Mutating a nanobody against a diatom GrpE homolog

The target is a GrpE protein homolog from diatoms (Bacillariophyta), possibly a single domain of it. The modeled binding site spans strands and loops, mixing hydrophobic, polar and acidic side chains.

Target sequence: MLDALDNFDRAFGSVEAESDFEKEVEAKYKAAYDLILETFKKLGVEQVETVGVEFDYEFHQAVMQKPSEEYEEGIVCEELAKGFKLNDQLIRAAMVVVAV

Starting nanobody (VHH) sequence: QVQLQESGGGLVQAGGSLRLSCTASGRTRNLGTTGWFRQAPGKDREFVAAIHLYDGSTDNAGSVKGRFTISRDNAKNTVYLQMNSLKPEDTAVYYCAATYLQISPSEEMYAYWGQGTQVTVSS

Co-folded model of the target and the binder:
């Protein structure tokens, strides 16, 4: 399930629908994506907070670090993959970029 | 701002030992990895050893395996490099470095650097 969510996120970020048919296909994928996320919420699964929070090794995996004008050092400035937790127990760390 | 301070360098005869310390201060919460690099005169800076601060895993350059041991004391925000069986080839300025990332031998992956401490190993 988490791999499927990652594939949806990559697809949404890389495709720009132009025709009516392409827009209809994109909307169906978006609806499936939203249903998966809503199901997670009903089961008590929460996303790990990322952009704008202080980097937390317990819940984040830093994949990159870069200078940022918007965020102070040690703050997550970009989400590369969603993380999830259940009742404050980590299921998967969010993959993030940390400001330095 | 994260700041790193090396100590423990000096002059030692070949075969001897030194222990270097790197103490972190400032916003040190959640740093992931601390490592040591060294630069001999006229040479590029090279990886020596690093330790992941949360799981304690380590990596050492091949040239120092079996002779150097890296360790940590998280309560003191300090990482140590125990250098045994020192050789003249170990003469260099030793730099402490830190990153939010996992252990890497590439200096480009480290965001914070100390000023360096000189280690000189005489014949």
């Amino acid at each position: 399930m988490l791999d499927a969510l990652d594939n949806f996120d990559r697809a949404f970020g890389s495709v720009e629908a132009e025709s009516d048919f392409e827009k209809e296909v994109e909307a169906k994928y978006k609806a499936a994506y939203d249903l998966i996320l809503e199901t997670f919420k009903k089961l008590g699964v929460e996303q790990v907070e990322t952009v704008g929070v202080e980097f937390d090794y317990e819940f984040h995996q830093a994949v990159m670090q870069k200078p940022s004008e918007e965020y102070e050092e040690g703050i997550v400035c970009e989400e590369l993959a969603k993380g999830f937790k259940l009742n404050d127990q980590l299921i998967r760390a969010a993959m993030v970029v940390v400001a330095v | 701002q994260v700041q790193l301070q090396e100590s423990g360098g000096g002059l030692v005869q070949a075969g001897g030992s030194l222990r270097l310390s790197c103490t972190a201060s400032g916003r040190t919460r959640n740093l992931g990895t601390t490592g040591w690099f060294r630069q001999a005169p006229g040479k590029d800076r090279e990886f020596v050893a690093a330790i992941h601060l949360y799981d304690g895993s380590t990596d050492n350059a091949g040239s120092v395996k079996g002779r150097f041991t890296i360790s940590r004391d998280n309560a003191k925000n300090t990482v140590y490099l125990q250098m045994n069986s020192l050789k003249p080839e170990d003469t260099a300025v030793y730099y402490c470095a830190a990153t939010y990332l996992q252990i890497s031998p590439s200096e480009e992956m480290y965001a914070y650097w100390g000023q360096g401490t000189q280690v000189t190993v005489s014949s």

All structures and binding changes here are computed predictions, not experimental observations. Numbering runs sequentially along each chain rather than following an antibody scheme. Mutations are always in the binder, whose three binding loops are CDR1, CDR2 and CDR3.

Trial 1 makes p.Arg27Leu + p.Leu101Asn. In CDR1, Arg27 forms a salt bridge with target Glu72; in CDR3, Leu101 lies against target Ala62, Val63, Met64 and Gln65. The prediction is that the pair greatly weakens binding relative to the start. No reliable pose emerges, and either losing the charge pair or putting an amide on a largely hydrophobic patch could be responsible.

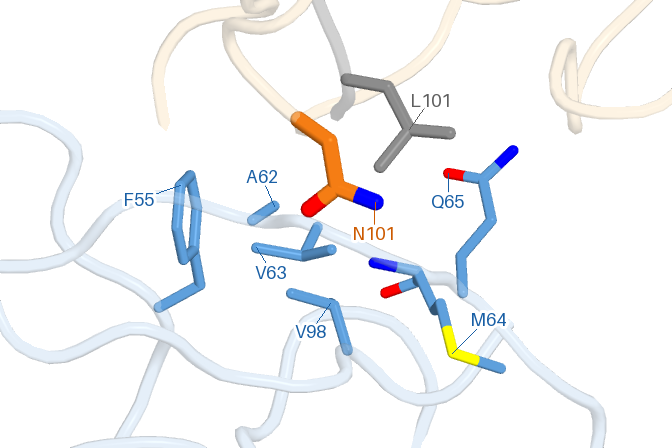
Mutation p.Leu101Asn is overlaid on the earlier pose, old side chain gray and new orange, with target residues including Ala62 to Gln65 in blue. In every panel, a dashed line is a polar contact in that particular model; the text counts only contacts that most of the models share.

Trial 2 makes p.Arg27Pro + p.Tyr100Glu. Arg27 pairs with target Glu72, while Tyr100 in CDR3 rests against target Phe55, Gly74, Val98 and Val100, its backbone hydrogen-bonding to Gln65. Carrying these mutations, the modeled complex appears far less stable than the start. Its contacts are uncertain, but glutamate probably suits that nonpolar surface poorly, and proline may distort CDR1.

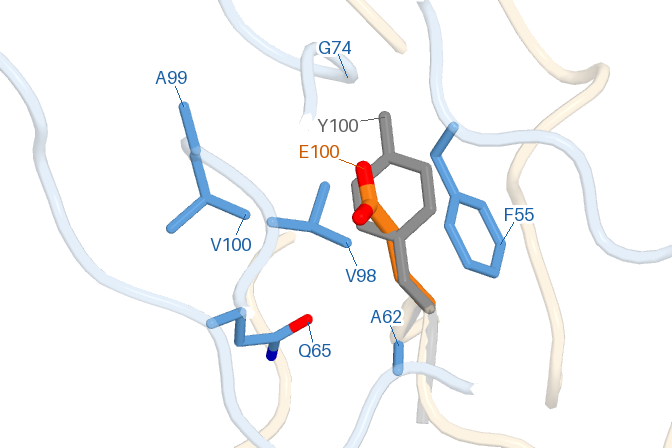
Mutation p.Tyr100Glu is overlaid on the earlier pose near target Phe55, Gly74, Val98 and Val100.

Trial 3 makes p.Tyr54Trp + p.Leu101Val. Tyr54 in CDR2 touches target Tyr57, and Leu101 covers target Ala62 to Gln65. In the model, the pair renders the binder much less sticky, with no dependable pose. Valine may reach too little of the patch, or tryptophan may be too bulky.

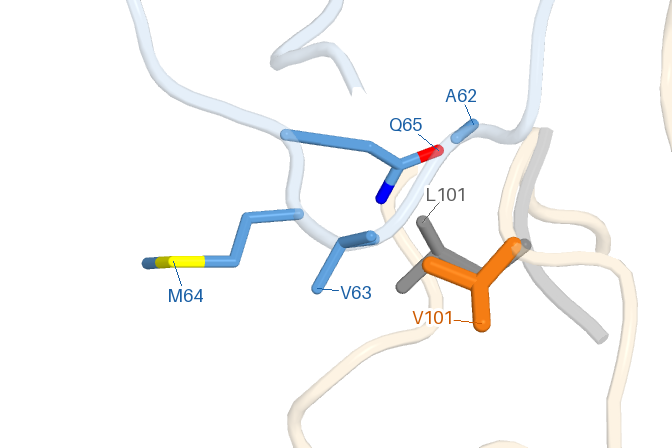
Mutation p.Leu101Val appears beside target Ala62, Val63, Met64 and Gln65.

Trial 4 makes p.Tyr100Arg + p.Leu101Phe, changing the neighbors that contact target Val98 and Met64, respectively. Should these be adopted, the target is expected to be held far more weakly. The binder cannot be confidently placed. Burying a charge is plausibly costly, and a rigid ring may not fit where leucine does.

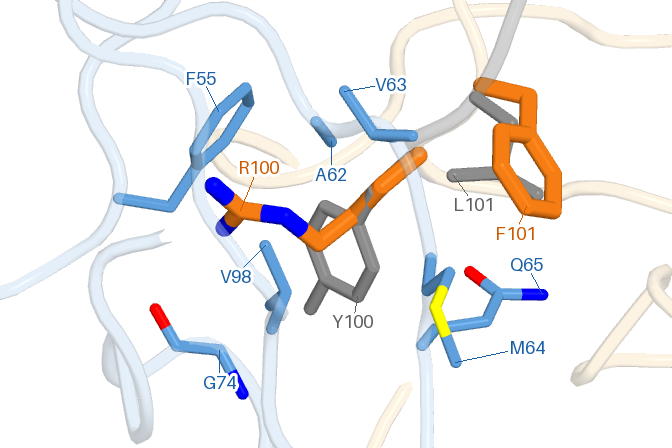
Mutations p.Tyr100Arg + p.Leu101Phe are overlaid on the earlier pose near target Phe55, Met64 and Val98.

Trial 5 makes p.Tyr54Phe + p.Tyr100Leu. The first tyrosine touches target Tyr57, the second the surface around target Val98. When the pair is modeled, the complex is strongly destabilized and its pose is unresolved. Leucine may be a poor substitute for a broad ring, although the hydroxyl lost at binder position 54 could also matter.

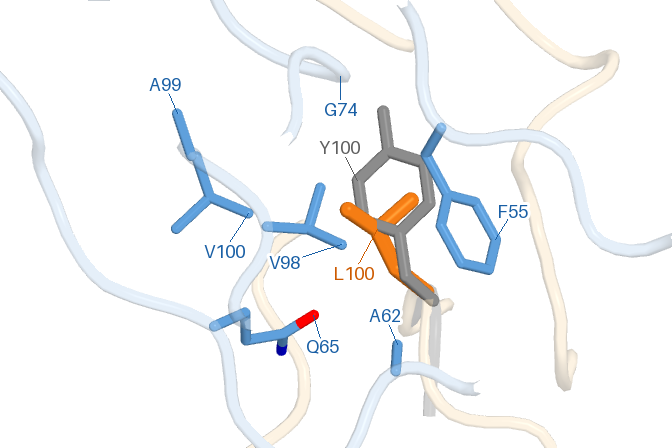
Mutation p.Tyr100Leu is overlaid on the earlier pose near target Phe55, Val98 and Val100.

Trial 6 makes p.Thr99Asp + p.Tyr100Arg. Thr99 hydrogen-bonds to target Gln65, and Tyr100 covers target Val98 and Val100. Predicted binding under these mutations is severely impaired, leaving no trustworthy contacts. The two new charges may be costly to strip of water. The starting design remains the best design so far.

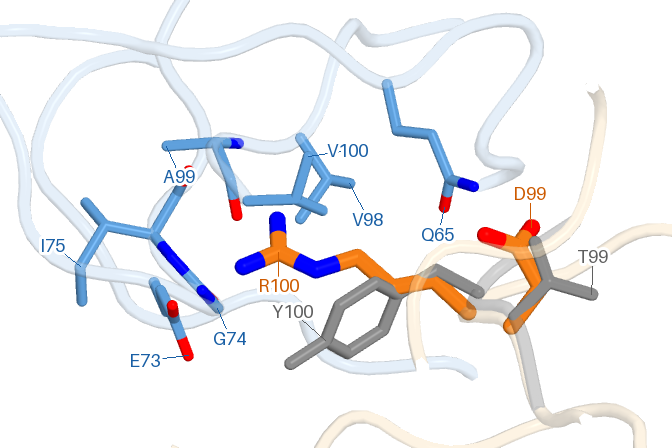
Mutations p.Thr99Asp + p.Tyr100Arg are overlaid on the earlier pose near target Gln65, Gly74 and Val98.

Trial 7 makes p.Asn30Gln + p.Gly32Val in CDR1. Asn30 touches target Phe55 and hydrogen-bonds to its backbone, while Gly32 has no steady contact. The prediction is that the pair strengthens binding, and both are carried forward. Gln30 still touches target Phe55 but bonds to the backbone of target Tyr57, and Val32 also meets Phe55. Longer reach, added hydrophobic contact or both may help.

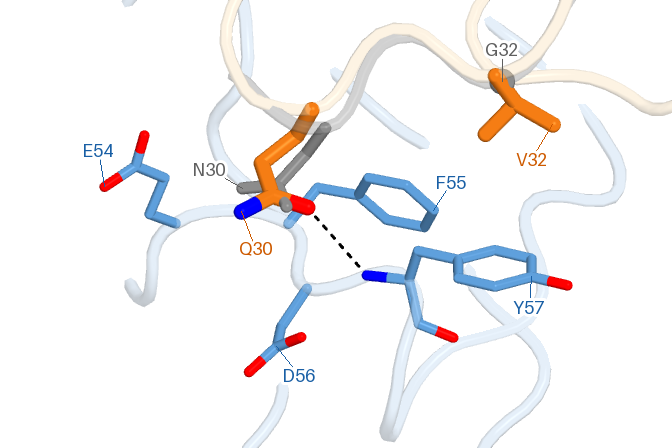
Mutations p.Asn30Gln + p.Gly32Val appear beside target Glu54 to Tyr57.

Trial 8 makes p.Val32Gln + p.His52Asn. Val32 rests on target Phe55, and His52 in CDR2 on target Tyr57. Carrying these, the modeled complex appears more stable than the best design so far, so both are kept. Gln32 now lies against target Tyr57, which Asn52 only grazes. Binder Gln30 trades its bond to Tyr57 for packing and a hydrogen bond with target Glu54. Binder Tyr100 leaves target Phe55 and bonds to the backbone of target Gly74. The gain may come from this wider rearrangement.

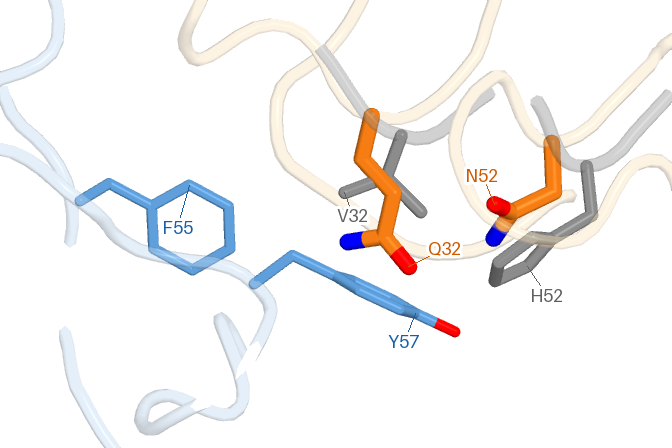
Mutations p.Val32Gln + p.His52Asn appear beside target Phe55 and Tyr57.

Trial 9 makes p.Thr28Ser + p.Ser106Asp, in CDR1 and CDR3, where neither old residue steadily touches the target. In the model, the pair renders the binder stickier, and both are carried forward. The new residues make no steady contact either, but binder Val2 now meets target Glu73, and binder Arg27 meets target Ile75. Any effect is probably indirect, perhaps through loop shape.

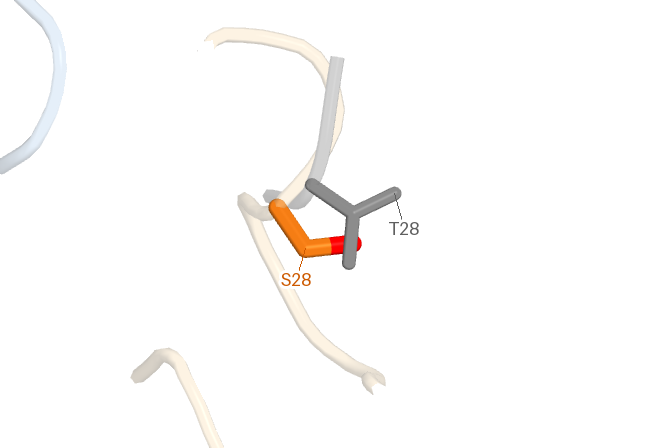
Mutation p.Thr28Ser appears with no target residue close enough to draw.

Trial 10 makes p.Leu101Asn + p.Tyr110Val. Leu101 covers target Ala62 to Gln65, while Tyr110 only brushes that glutamine. Should these be adopted, the target is expected to be held far more weakly than by the best design so far. No convincing pose results. Asparagine at binder position 101 is again a suspect, though it is not tested alone.

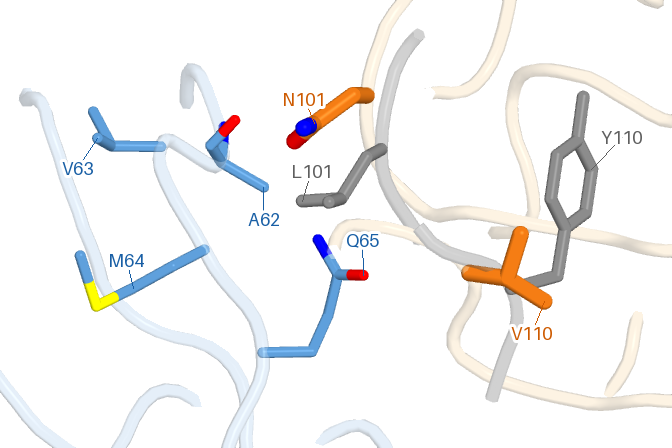
Mutations p.Leu101Asn + p.Tyr110Val appear with target Ala62 to Gln65.

Trial 11 makes p.Tyr100Phe + p.Ala111Asp. Tyr100 bonds to target Gln65 and Gly74 and covers target Val98 and Val100; Ala111 also touches Val100. When the pair is modeled, the complex is greatly destabilized, with no reliable pose. Phenylalanine lacks the hydroxyl for the Gly74 bond, and aspartate brings charge to a hydrophobic contact, so either could be to blame.

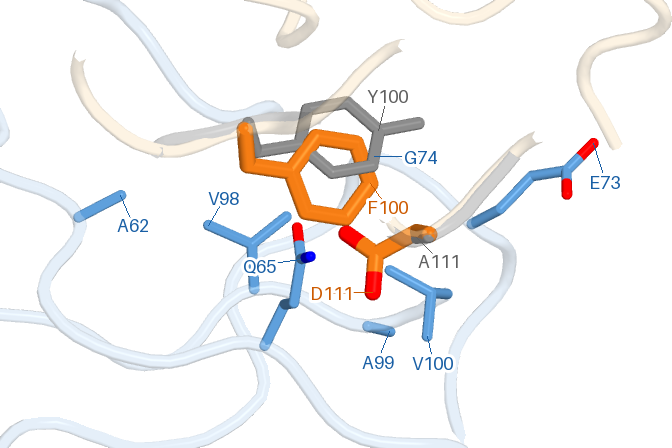
Mutations p.Tyr100Phe + p.Ala111Asp are overlaid on the earlier pose near target Gly74, Val98 and Val100.

Trial 12 makes p.Tyr100Leu + p.Tyr112Trp. Both tyrosines touch target Val100, and they hydrogen-bond to target Gly74 and Glu73, respectively. Predicted binding under this pair is severely impaired. The new contacts are uncertain, but neither replacement seems likely to reproduce tyrosine's combination of packing and hydrogen bonding.

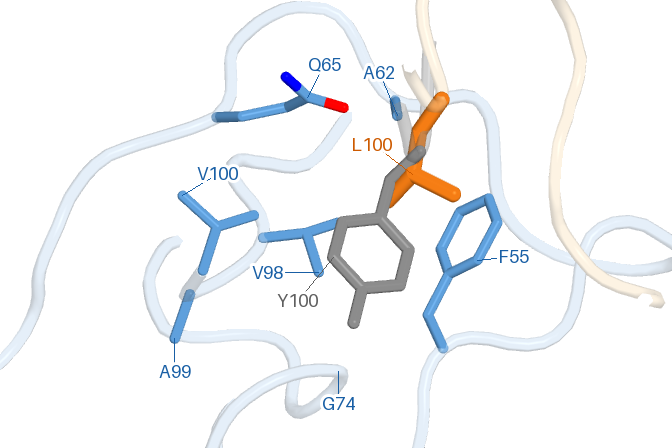
Mutation p.Tyr100Leu appears beside target Gly74, Val98 and Val100.

Trial 13 makes p.Tyr54Asn + p.Tyr110Pro. Tyr54 lies against target Tyr57, and Tyr110 grazes target Gln65. The prediction is that the pair greatly weakens binding. Asn54 still touches Tyr57, while Pro110 has no steady contact. Binder Gln1, Val2 and Arg27 lose contacts with target Glu73, although binder Gln30 and Tyr100 regain earlier ones. These shifts do not clearly explain so large a loss; proline may strain CDR3.

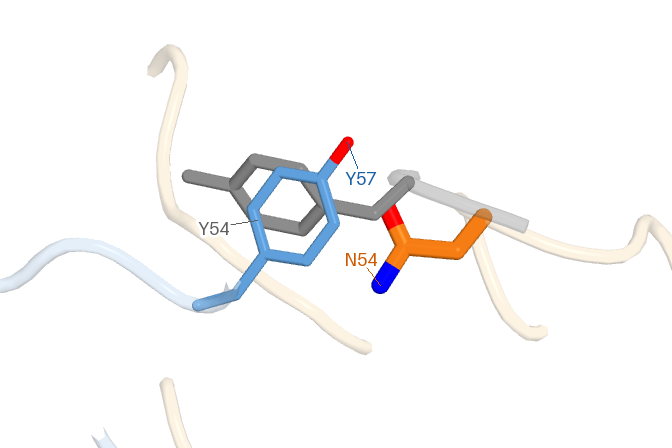
Mutation p.Tyr54Asn appears beside target Tyr57.

Trial 14 makes p.Asp55Glu + p.Thr99Ala. Asp55 in CDR2 hydrogen-bonds to target Tyr57, and Thr99 to target Gln65. Carrying these, the modeled complex appears about as stable as the best design so far, and neither is kept. Glu55 retains the bond and adds packing against Tyr57, while Ala99 scarcely reaches Gln65. A gain may offset a loss, or both may matter little.

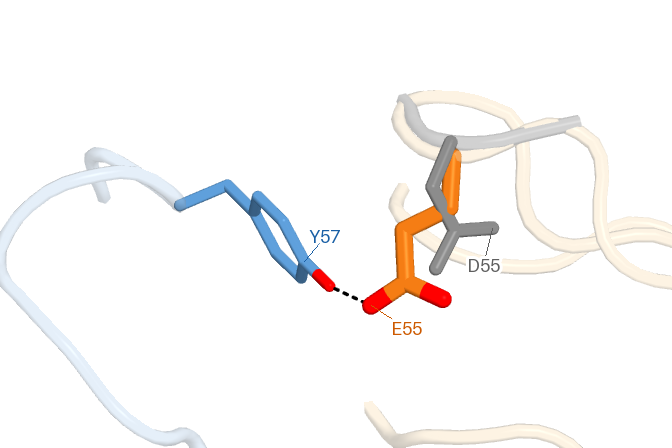
Mutation p.Asp55Glu appears beside target Tyr57.

Trial 15 makes p.Gln30Ser + p.Gln32Asn. Gln30 bonds to target Glu54 and packs against it and Phe55; Gln32 rests on target Tyr57. In the model, the pair renders the binder less sticky and is dropped. Ser30 bonds to Glu54 and the Phe55 backbone but no longer packs against Glu54, and Asn32 hardly reaches Tyr57. Binder Val2 and Arg27 also lose contacts, including the arginine's salt bridge, by now with target Glu54. The shorter side chains probably span the gap less well.

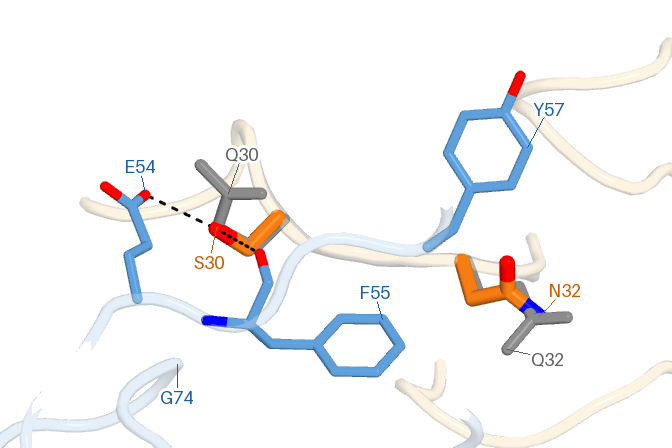
Mutations p.Gln30Ser + p.Gln32Asn appear beside target Glu54, Phe55 and Tyr57.

Trial 16 makes p.Tyr54Arg + p.Tyr100Lys. Tyr54 touches target Tyr57, and Tyr100 covers target Gly74, Val98 and Val100. Should these be adopted, the target is expected to be held far more weakly. No dependable pose forms, plausibly because flexible, charged chains replace rings at packing sites.

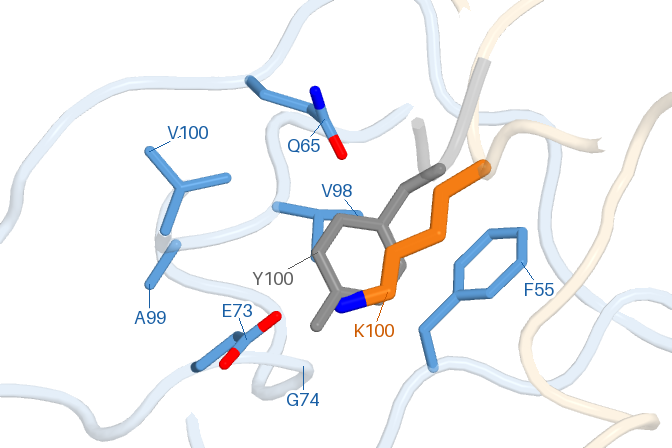
Mutation p.Tyr100Lys appears beside target Gly74, Val98 and Val100.

The best design overall comes from trial 9 and carries p.Thr28Ser + p.Asn30Gln + p.Gly32Gln + p.His52Asn + p.Ser106Asp. It is predicted to bind far better than the start, with moderate confidence in its interface.

Final sequence: QVQLQESGGGLVQAGGSLRLSCTASGRSRQLQTTGWFRQAPGKDREFVAAINLYDGSTDNAGSVKGRFTISRDNAKNTVYLQMNSLKPEDTAVYYCAATYLQISPDEEMYAYWGQGTQVTVSS

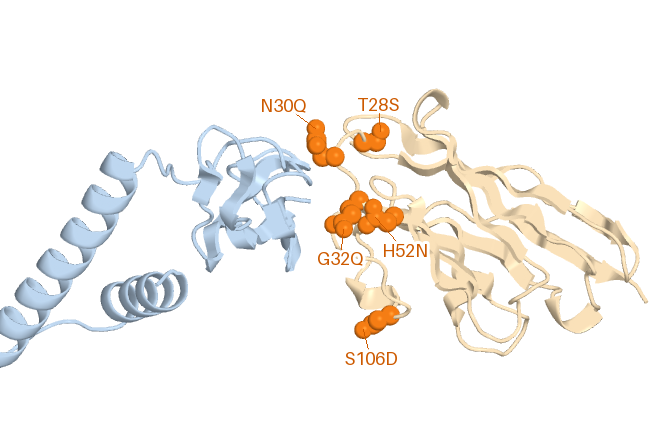
The final complex shows the target in pale blue, the binder in pale orange and the side chains that differ from the start as orange spheres.

The predictions favor keeping the binder's CDR3 core: Tyr100, with its ring on target Val98 and Val100 and its hydroxyl bonded to Gly74, and Leu101 on target Ala62 to Gln65. Small, nonpolar Ala111 and aromatic Tyr112 in the binder add contact with target Val100. Every variant replacing Tyr100 or Leu101 fares far worse, even with similar side chains, though paired mutations prevent assigning individual blame.

Around that core, the predictions favor long, polar glutamines at binder positions 30 and 32, reaching target Glu54, Phe55 and Tyr57. The favored binder also keeps positive Arg27 beside target Glu54 and Glu73, and Tyr54 and a hydrogen-bonding acid at position 55 against target Tyr57. The changes to avoid appear to be charged or small polar groups in the hydrophobic core, resized core side chains, shortening both glutamines, and possibly new prolines in the loops.